# Mutations in a minibinder against an ACT domain-containing protein from Actinomycetota

Target sequence: MHKDFVLIPDDQPGVMARLGEACGAADISIEGISAFTGQGKGVVHVLVPDAEHALTVLEDAGLDVRAARDVVVVDIADRPGAMGEICRKIADAGINIEQAYLATGGRMVMVVDKVVEARELVGGTD

Starting minibinder: SKNFLYYSSKLQRLYSEAKRESKDPEEIAEIFYEKVEENLDVKDKEKVEKLFEKLVELIKEAEESGDAEELLQIEISFYDVIKELSNVLQ

Predicted starting complex, target first:
Amino acid sequence: MHKDFVLIPDDQPGVMARLGEACGAADISIEGISAFTGQGKGVVHVLVPDAEHALTVLEDAGLDVRAARDVVVVDIADRPGAMGEICRKIADAGINIEQAYLATGGRMVMVVDKVVEARELVGGTD
Amino acid sequence: SKNFLYYSSKLQRLYSEAKRESKDPEEIAEIFYEKVEENLDVKDKEKVEKLFEKLVELIKEAEESGDAEELLQIEISFYDVIKELSNVLQ
Repeated sequence: MHKDFVLIPDDQPGVMARLGEACGAADISIEGISAFTGQGKGVVHVLVPDAEHALTVLEDAGLDVRAARDVVVVDIADRPGAMGEICRKIADAGINIEQAYLATGGRMVMVVDKVVEARELVGGTD
Repeated sequence: SKNFLYYSSKLQRLYSEAKRESKDPEEIAEIFYEKVEENLDVKDKEKVEKLFEKLVELIKEAEESGDAEELLQIEISFYDVIKELSNVLQ
């Protein structure tokens, strides 16, 4: 089961490297990432498989997971307009996309206000 | 731990549901509180209520802000409060 993990690291060199090294050492793939920084802090979102194991690994490495969020993971055809088709279906159903980012393997991650309905609508997974 | 994954994701979904049902910050927080009480066991009501008072203020600040740096800090504070709430409810 995938989750979106939220980390809020200090804005210091090496934080992202430590995150990747901790996951790599435990054979956990970071399948997607979105990050922004401001005022000495960062907000980092990572898509992780096997969320229970990933949480244990990150905590053992001293990385504080601030939140875990349910996601819709959907395949996006590698052609112009494919993302628009998926997002139009979501919009026509009255579902709000609270955050979205790309994942490896031609996928998109969405955090939405109606997770189960959105997952069914677009043929997504958790 | 496993309890963190359950409570954190559940609280985030309940909050998203509350935001669908109103645009008024105080009403959003009231709906969210009702959903928490309906879906989770609230044992330490005093601590939970203090955390919800903070949430009301954060929701109001976010509604009033037009500054990206302020909105980022409000988002960080929101995650702090939700994490504290998940710990109290466990």

All structures and binding outcomes here came from computed predictions of the interface, and none was measured.

## S8N and Y79E

The predicted interaction with the target suffered in the S8N/Y79E mutant. Y79, on the binder's fourth helix, had rested against target V6, I8 and A67 and hydrogen-bonded to R69. Glutamate formed a salt bridge with R69 but gave up the nonpolar contacts, and binder L72 and I76 lost touch with target V43. In the first helix, N8 preserved the serine's hydrogen bond to the target's A68 backbone. A charge pair was probably poor compensation for the ring.

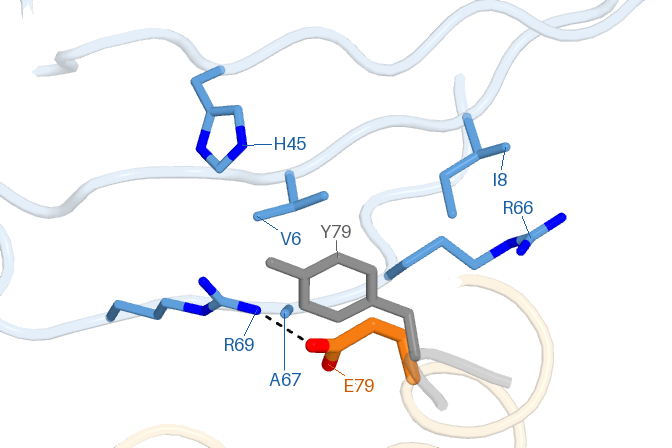
Y79E is shown with target V6, I8, A67 and R69, the old side chain in gray, the new one in orange and target residues in blue. These views use one predicted model apiece and draw its polar contacts as dashes; the text follows the consensus of the predictions, so the two can differ.

## Q12E, R20W and E69Y

Q12E, R20W and E69Y together appeared to have little effect on predicted binding. Binder R20, in the first helix, had formed a salt bridge with target D113 and a hydrogen bond to the G94 backbone. Tryptophan instead lay against N96, E98 and D113, hydrogen-bonding to E98. E12 gained a salt bridge with target R69, and Y69 reached target G38 as well as Q39. Gains and losses may have cancelled, and the starting sequence remained the working design.

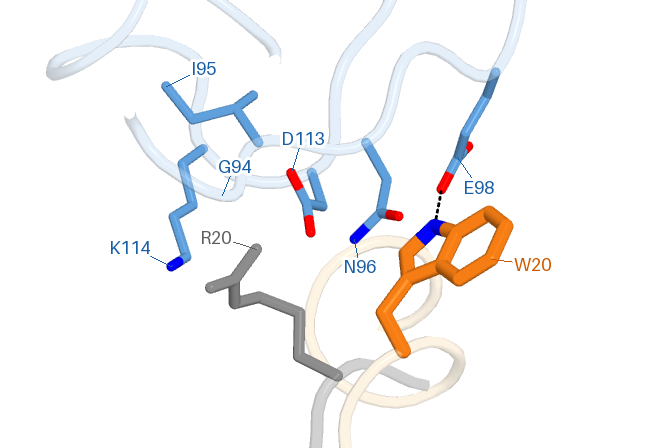
R20W is shown with target G94, N96, E98 and D113.

## S1H and S8I

Modeling suggested that, with S1H and S8I, the binder lost much of its affinity. Position 1 had only grazed the target, and histidine found no lasting contact there. Isoleucine at binder position 8 touched target A67 and A68 but could not hydrogen-bond to the A68 backbone. Binder S9 lost its own backbone bond to A68, and F4 lost contact with A67. The branched side chain plausibly pushed the helix away from this target strand.

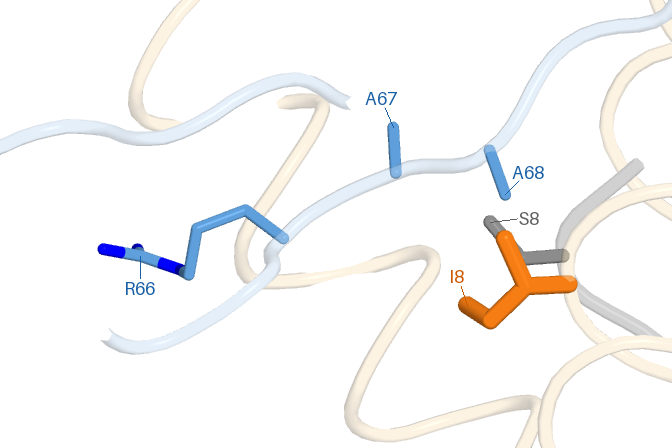
S8I is shown with target R66, A67 and A68.

## Q12A and K83H

The computed interaction was essentially unaffected in the Q12A/K83H mutant, which was not retained. Alanine still touched target R69, as glutamine had. In the binder's fourth helix, H83 stayed against target R66 but lacked the lysine's salt bridge to D64 and hydrogen bond to the V65 backbone. Those bonds seemed dispensable, although a new hydrogen bond from binder S9 to the target's A68 backbone may have offset their loss.

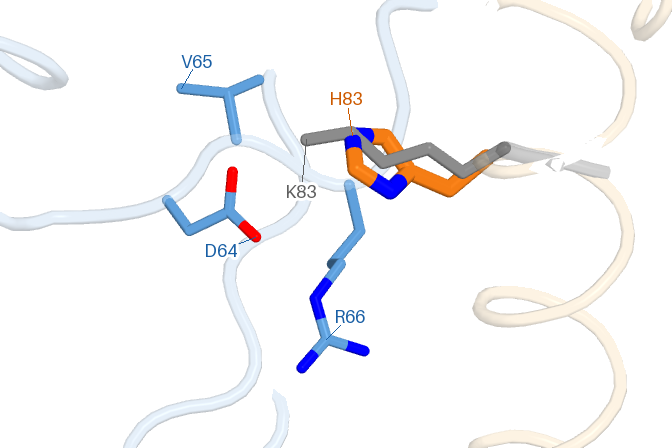
K83H is shown with target D64, V65 and R66.

## L5V, R13I and R20M

L5V, R13I and R20M appeared to impair predicted binding severely. The mutant could not be placed reliably on the target, so its contacts were unknown. Binder L5 had nestled among target F5, A51, E52 and L55, while R13 and R20 had paired with target D70 and D113. Shortening the leucine and removing both charges could have loosened the first helix at three points at once.

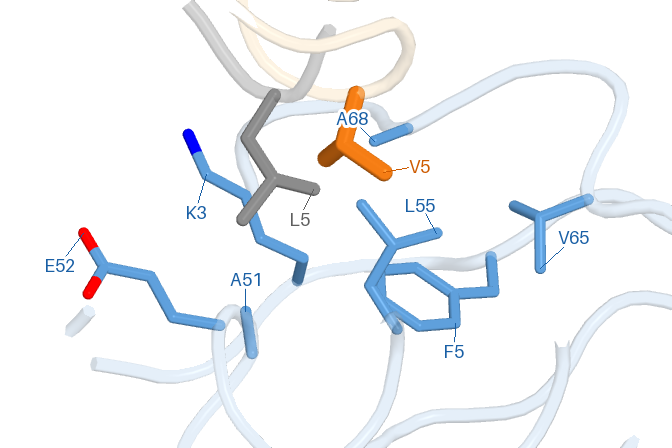
L5V, laid onto the working design's pose, is shown with target F5, A51, E52 and L55.

## K2M and K83F

Modeling suggested that the binder lost affinity with K2M and K83F. M2 and F83 stayed against target E52 and R66, respectively, but position 83 lost its bonds to D64 and V65. H83 had lacked the same bonds without an overall penalty, so the contacts did not readily explain the decline. Removing two positive charges near acidic target residues may have contributed.

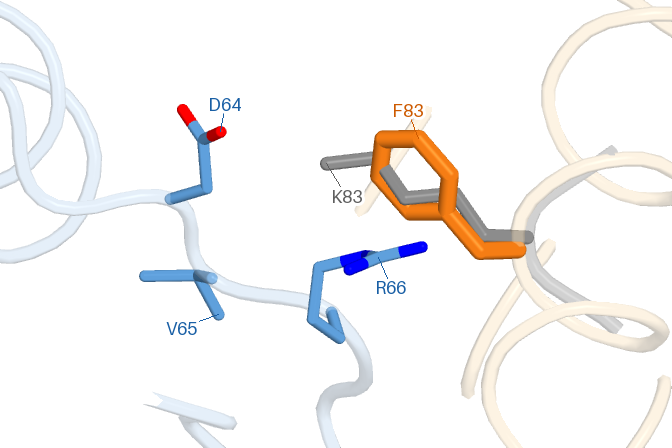
K83F is shown with target D64, V65 and R66.

## F4Y, Q12S and K83V

The predicted interaction suffered greatly in the F4Y/Q12S/K83V mutant. Binder F4, early in the first helix, had fitted against target L55, V65, R66 and A67. Tyrosine hydrogen-bonded to the backbone of V65 and R66 but kept close nonpolar contact only with L55, suggesting that its hydroxyl displaced the ring. S12 still touched target R69, while V83 touched R66 without the lysine's polar bonds.

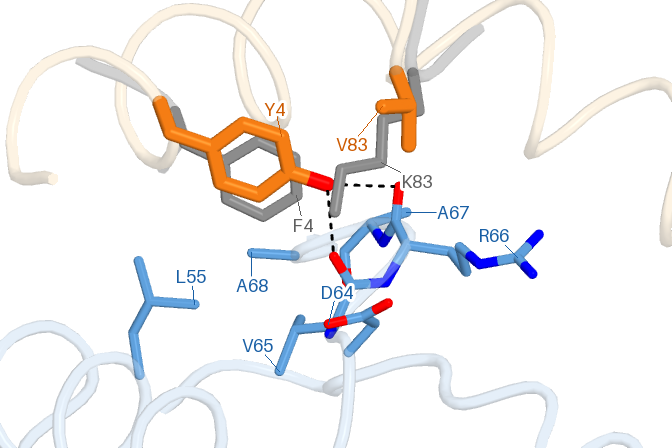
F4Y and K83V are shown with target L55, D64, V65, R66 and A67.

## I76M and Y79F

I76M with Y79F appeared to impair binding in the model. M76 kept the isoleucine's contacts with target I8, K41 and V43. One turn along the binder helix, F79 still met target V6 and A67 but lost I8 and, lacking a hydroxyl, the hydrogen bond to R69. That hydroxyl may have mattered, although the greater flexibility of methionine could also have carried a cost.

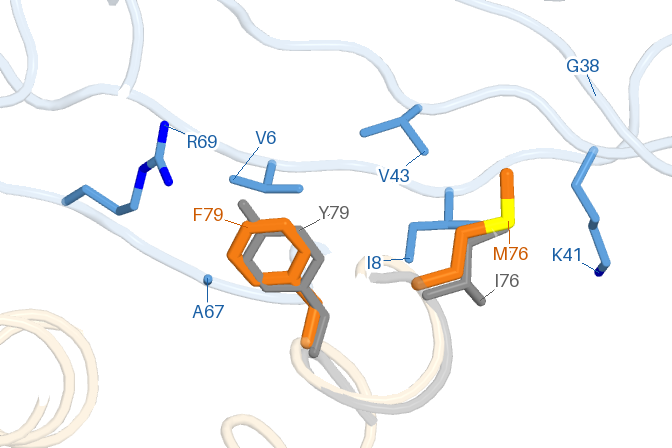
Y79F and I76M are shown with target V6, I8, K41, V43, A67 and R69.

## E69L, D80E and K83H

Modeling suggested that the binder gained affinity with E69L, D80E and K83H, all in its fourth helix. L69 lay against target Q39, as glutamate had. E80 lost the aspartate's salt bridge to target R66, and H83 touched R66 without the lysine's bonds to D64 and V65. These contacts did not explain the gain, though leucine may have been easier than a charged side chain to bury against the Q39 loop. This mutant became the working design.

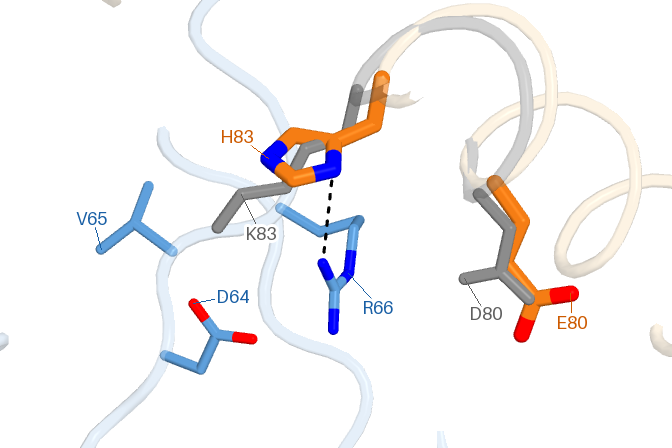
K83H and D80E are shown with target D64, V65 and R66.

## F4Y and R20K

The computed interaction suffered in the F4Y/R20K mutant. Y4 again hydrogen-bonded to the target backbone at V65 and R66, this time losing all the snug contacts of phenylalanine. K20 preserved the arginine's bonds to target G94 and D113 and no longer sat close to the like charge of K114. Binder Y79 also lost its hydrogen bond to target R69. Tyrosine seemed the likelier liability, although neither mutation was tested alone.

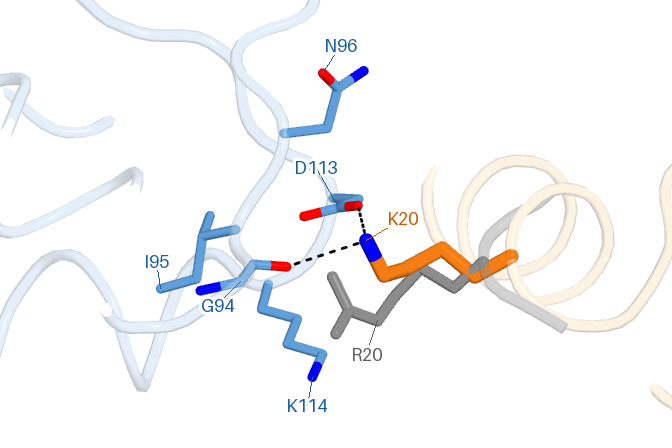
R20K is shown with target G94, D113 and K114.

## S1Y, Q12M and R20P

S1Y, Q12M and R20P appeared to impair predicted binding. At the binder's N-terminus, Y1 gained contacts with L55 and E59 on a target helix, while M12 stayed against target R69. P20 only brushed target D113, forfeiting both the salt bridge and the hydrogen bond to G94. Proline offered no polar replacement for these bonds and may also have distorted the end of the helix.

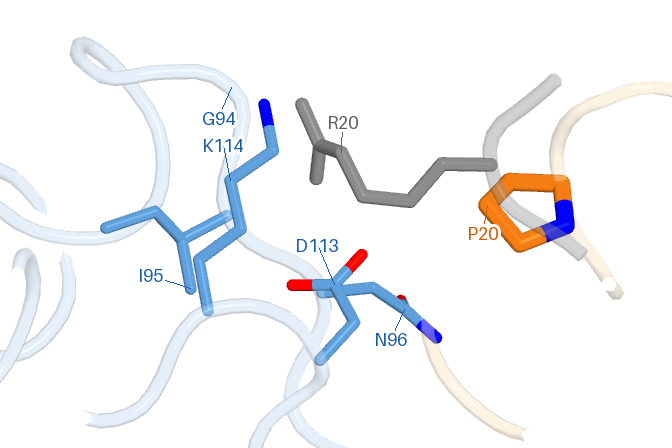
R20P is shown with target G94, D113 and K114.

## Q12N and L72F

Modeling suggested that the binder gained affinity with Q12N and L72F. Binder L72, in the fourth helix, had lain across target F36, T37, G38 and V43. Phenylalanine kept these contacts and extended to K41 and G42, plausibly because glycines left room for a flat ring against the two strands. N12 still touched target R69, and binder S9 gained hydrogen bonds to target K3 and the A68 backbone. Both mutations were carried into the working design.

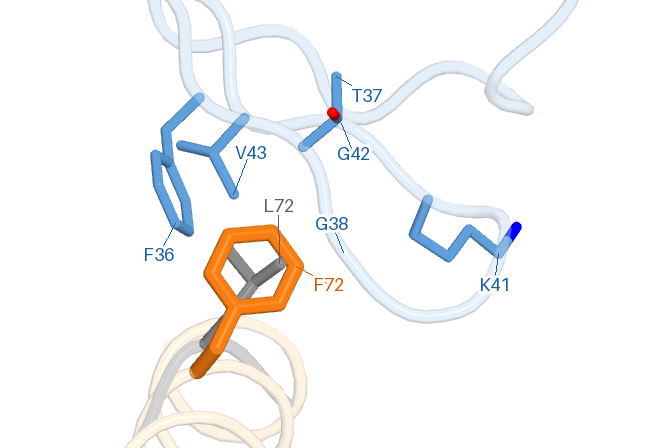
L72F is shown with target F36, T37, G38, K41, G42 and V43.

## N12A, D41E and E46K

The predicted interaction suffered in the N12A/D41E/E46K mutant. Binder positions 41, in a loop, and 46, in the third helix, made no lasting target contact before or after. A12 still touched target R69, but binder S9 and Y79 each lost a hydrogen bond, to target A68 and R69 respectively. Alanine had been tolerated at position 12 earlier, so the cause remained unclear.

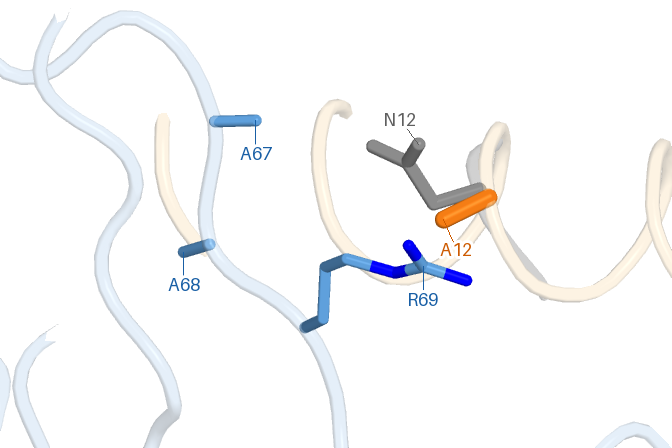
N12A is shown with target A67, A68 and R69.

## V56T and H83Y

V56T with H83Y appeared to have little effect on modeled binding, and the working design was kept. Binder position 56, in the third helix, stayed out of the interface. Y83 leaned against target R66 just as histidine had, suggesting that either polar ring could serve there.

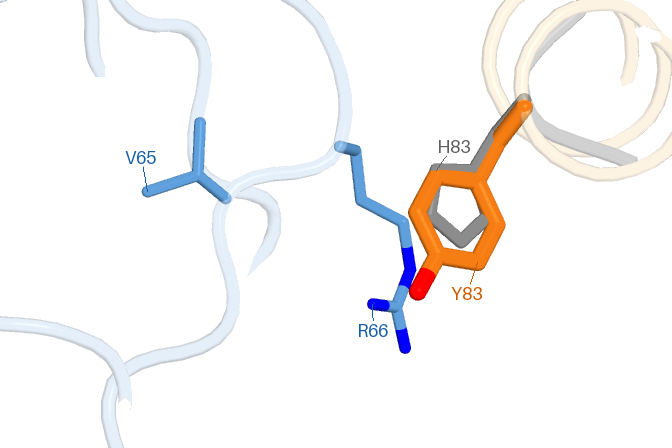
H83Y is shown with target V65 and R66.

## K2H, I76S and Y79M

Modeling suggested a large loss of affinity with K2H, I76S and Y79M. S76 retained target I8 but lost K41 and V43. M79 retained target V6 but lost I8, A67 and the hydrogen bond to R69. H2 only skimmed target E52. Shrinking two neighboring side chains of the fourth helix probably left much of the target's nonpolar strand surface uncovered.

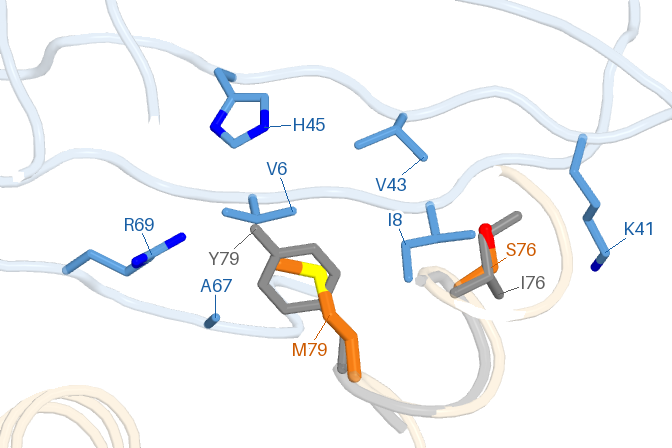
Y79M and I76S are shown with target V6, I8, K41, V43, A67 and R69.

## R13E and R20Y

The computed interaction suffered in the R13E/R20Y mutant. Binder R13 had formed a salt bridge with target D70 and touched V115, whereas glutamate placed a like charge beside D70. Y20 traded the bonds to target G94 and D113 for a hydrogen bond to E98. Tryptophan had made a similar trade in a mutant with no net penalty, which pointed toward the charge reversal as the greater problem.

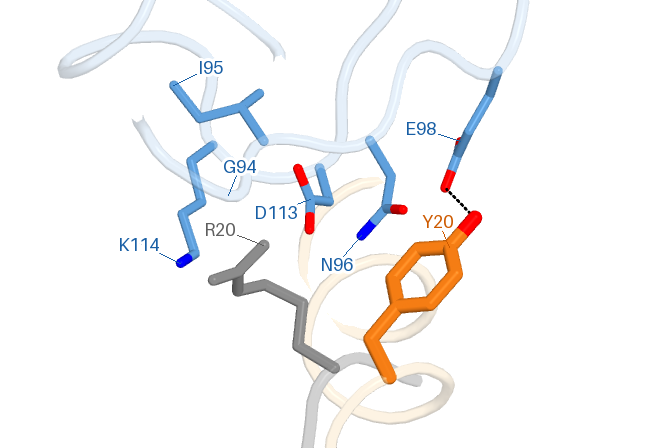
R20Y is shown with target G94, N96, E98 and D113.

## K2Q, E17Q and F72Y

K2Q, E17Q and F72Y appeared to impair predicted binding severely. Y72 hydrogen-bonded to the target backbone at F36, K41 and V43, but its ring lost close contact with K41 and G42. Q2 largely let go of target E52, and Q17 was as marginal to target D113 as glutamate had been. As at binder position 4, burying a hydroxyl may have cost more than its hydrogen bonds repaid.

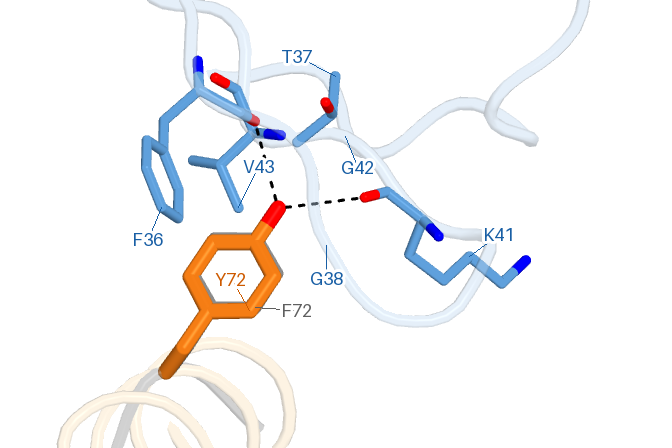
F72Y is shown with target F36, T37, G38, K41, G42 and V43.

## R13F, E17D and H83E

Modeling suggested that the binder lost affinity with R13F, E17D and H83E. F13 kept contact with target V115 but could not pair with D70, and D17 lost the glutamate's faint contact with target D113. E83 gained a salt bridge to target R66, which apparently did not offset these losses.

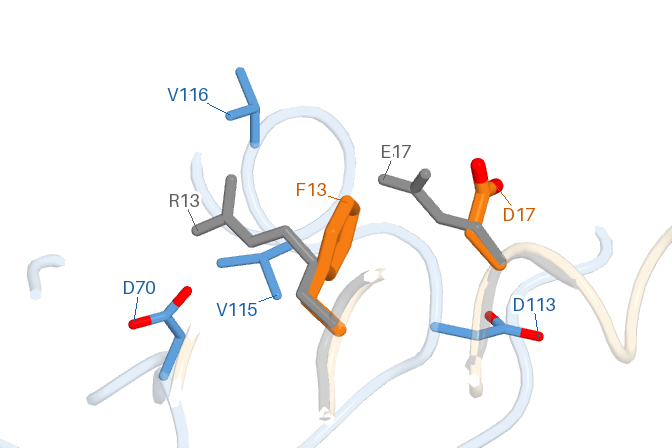
R13F and E17D are shown with target D70, D113 and V115.

## The final design and the target's preferences

The best design overall carried Q12N, E69L, L72F, D80E and K83H, and was predicted to bind better than the starting sequence, through a confidently modeled interface.

Final minibinder: SKNFLYYSSKLNRLYSEAKRESKDPEEIAEIFYEKVEENLDVKDKEKVEKLFEKLVELIKEAEESGDALELFQIEISFYEVIHELSNVLQ

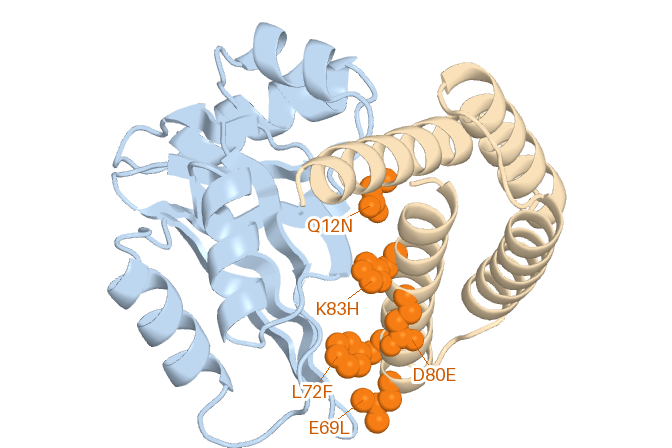
The whole final complex is shown with the target in pale blue, the binder in pale orange and side chains that differ from the start as orange spheres.

Because mutations came in groups, preferences at single positions were inferences. In the binder's first helix, the predictions favored nonpolar F4 and L5 against the patch around target L55, and small polar S8 and S9 beside the target's A68 backbone. They also favored positive charges at binder positions 2, 13 and 20, facing target E52, D70 and D113, although tryptophan at 20 was tolerated in one mutant.

In the fourth helix, they favored large hydrophobic side chains: F72 over the target strands at G38 and G42, I76 against I8 and V43, and Y79 against V6 and A67 with its hydroxyl reaching R69. Leucine was accommodated at binder position 69, and positions 12 and 83 each accepted several residues.

The predictions disfavored tyrosine at binder positions 4 and 72, branched bulk at 8, smaller side chains at 5, 76 and 79, loss of the arginine at 13 and proline at 20. Overall, they favored close nonpolar fit over extra hydrogen bonds or salt bridges gained at its expense.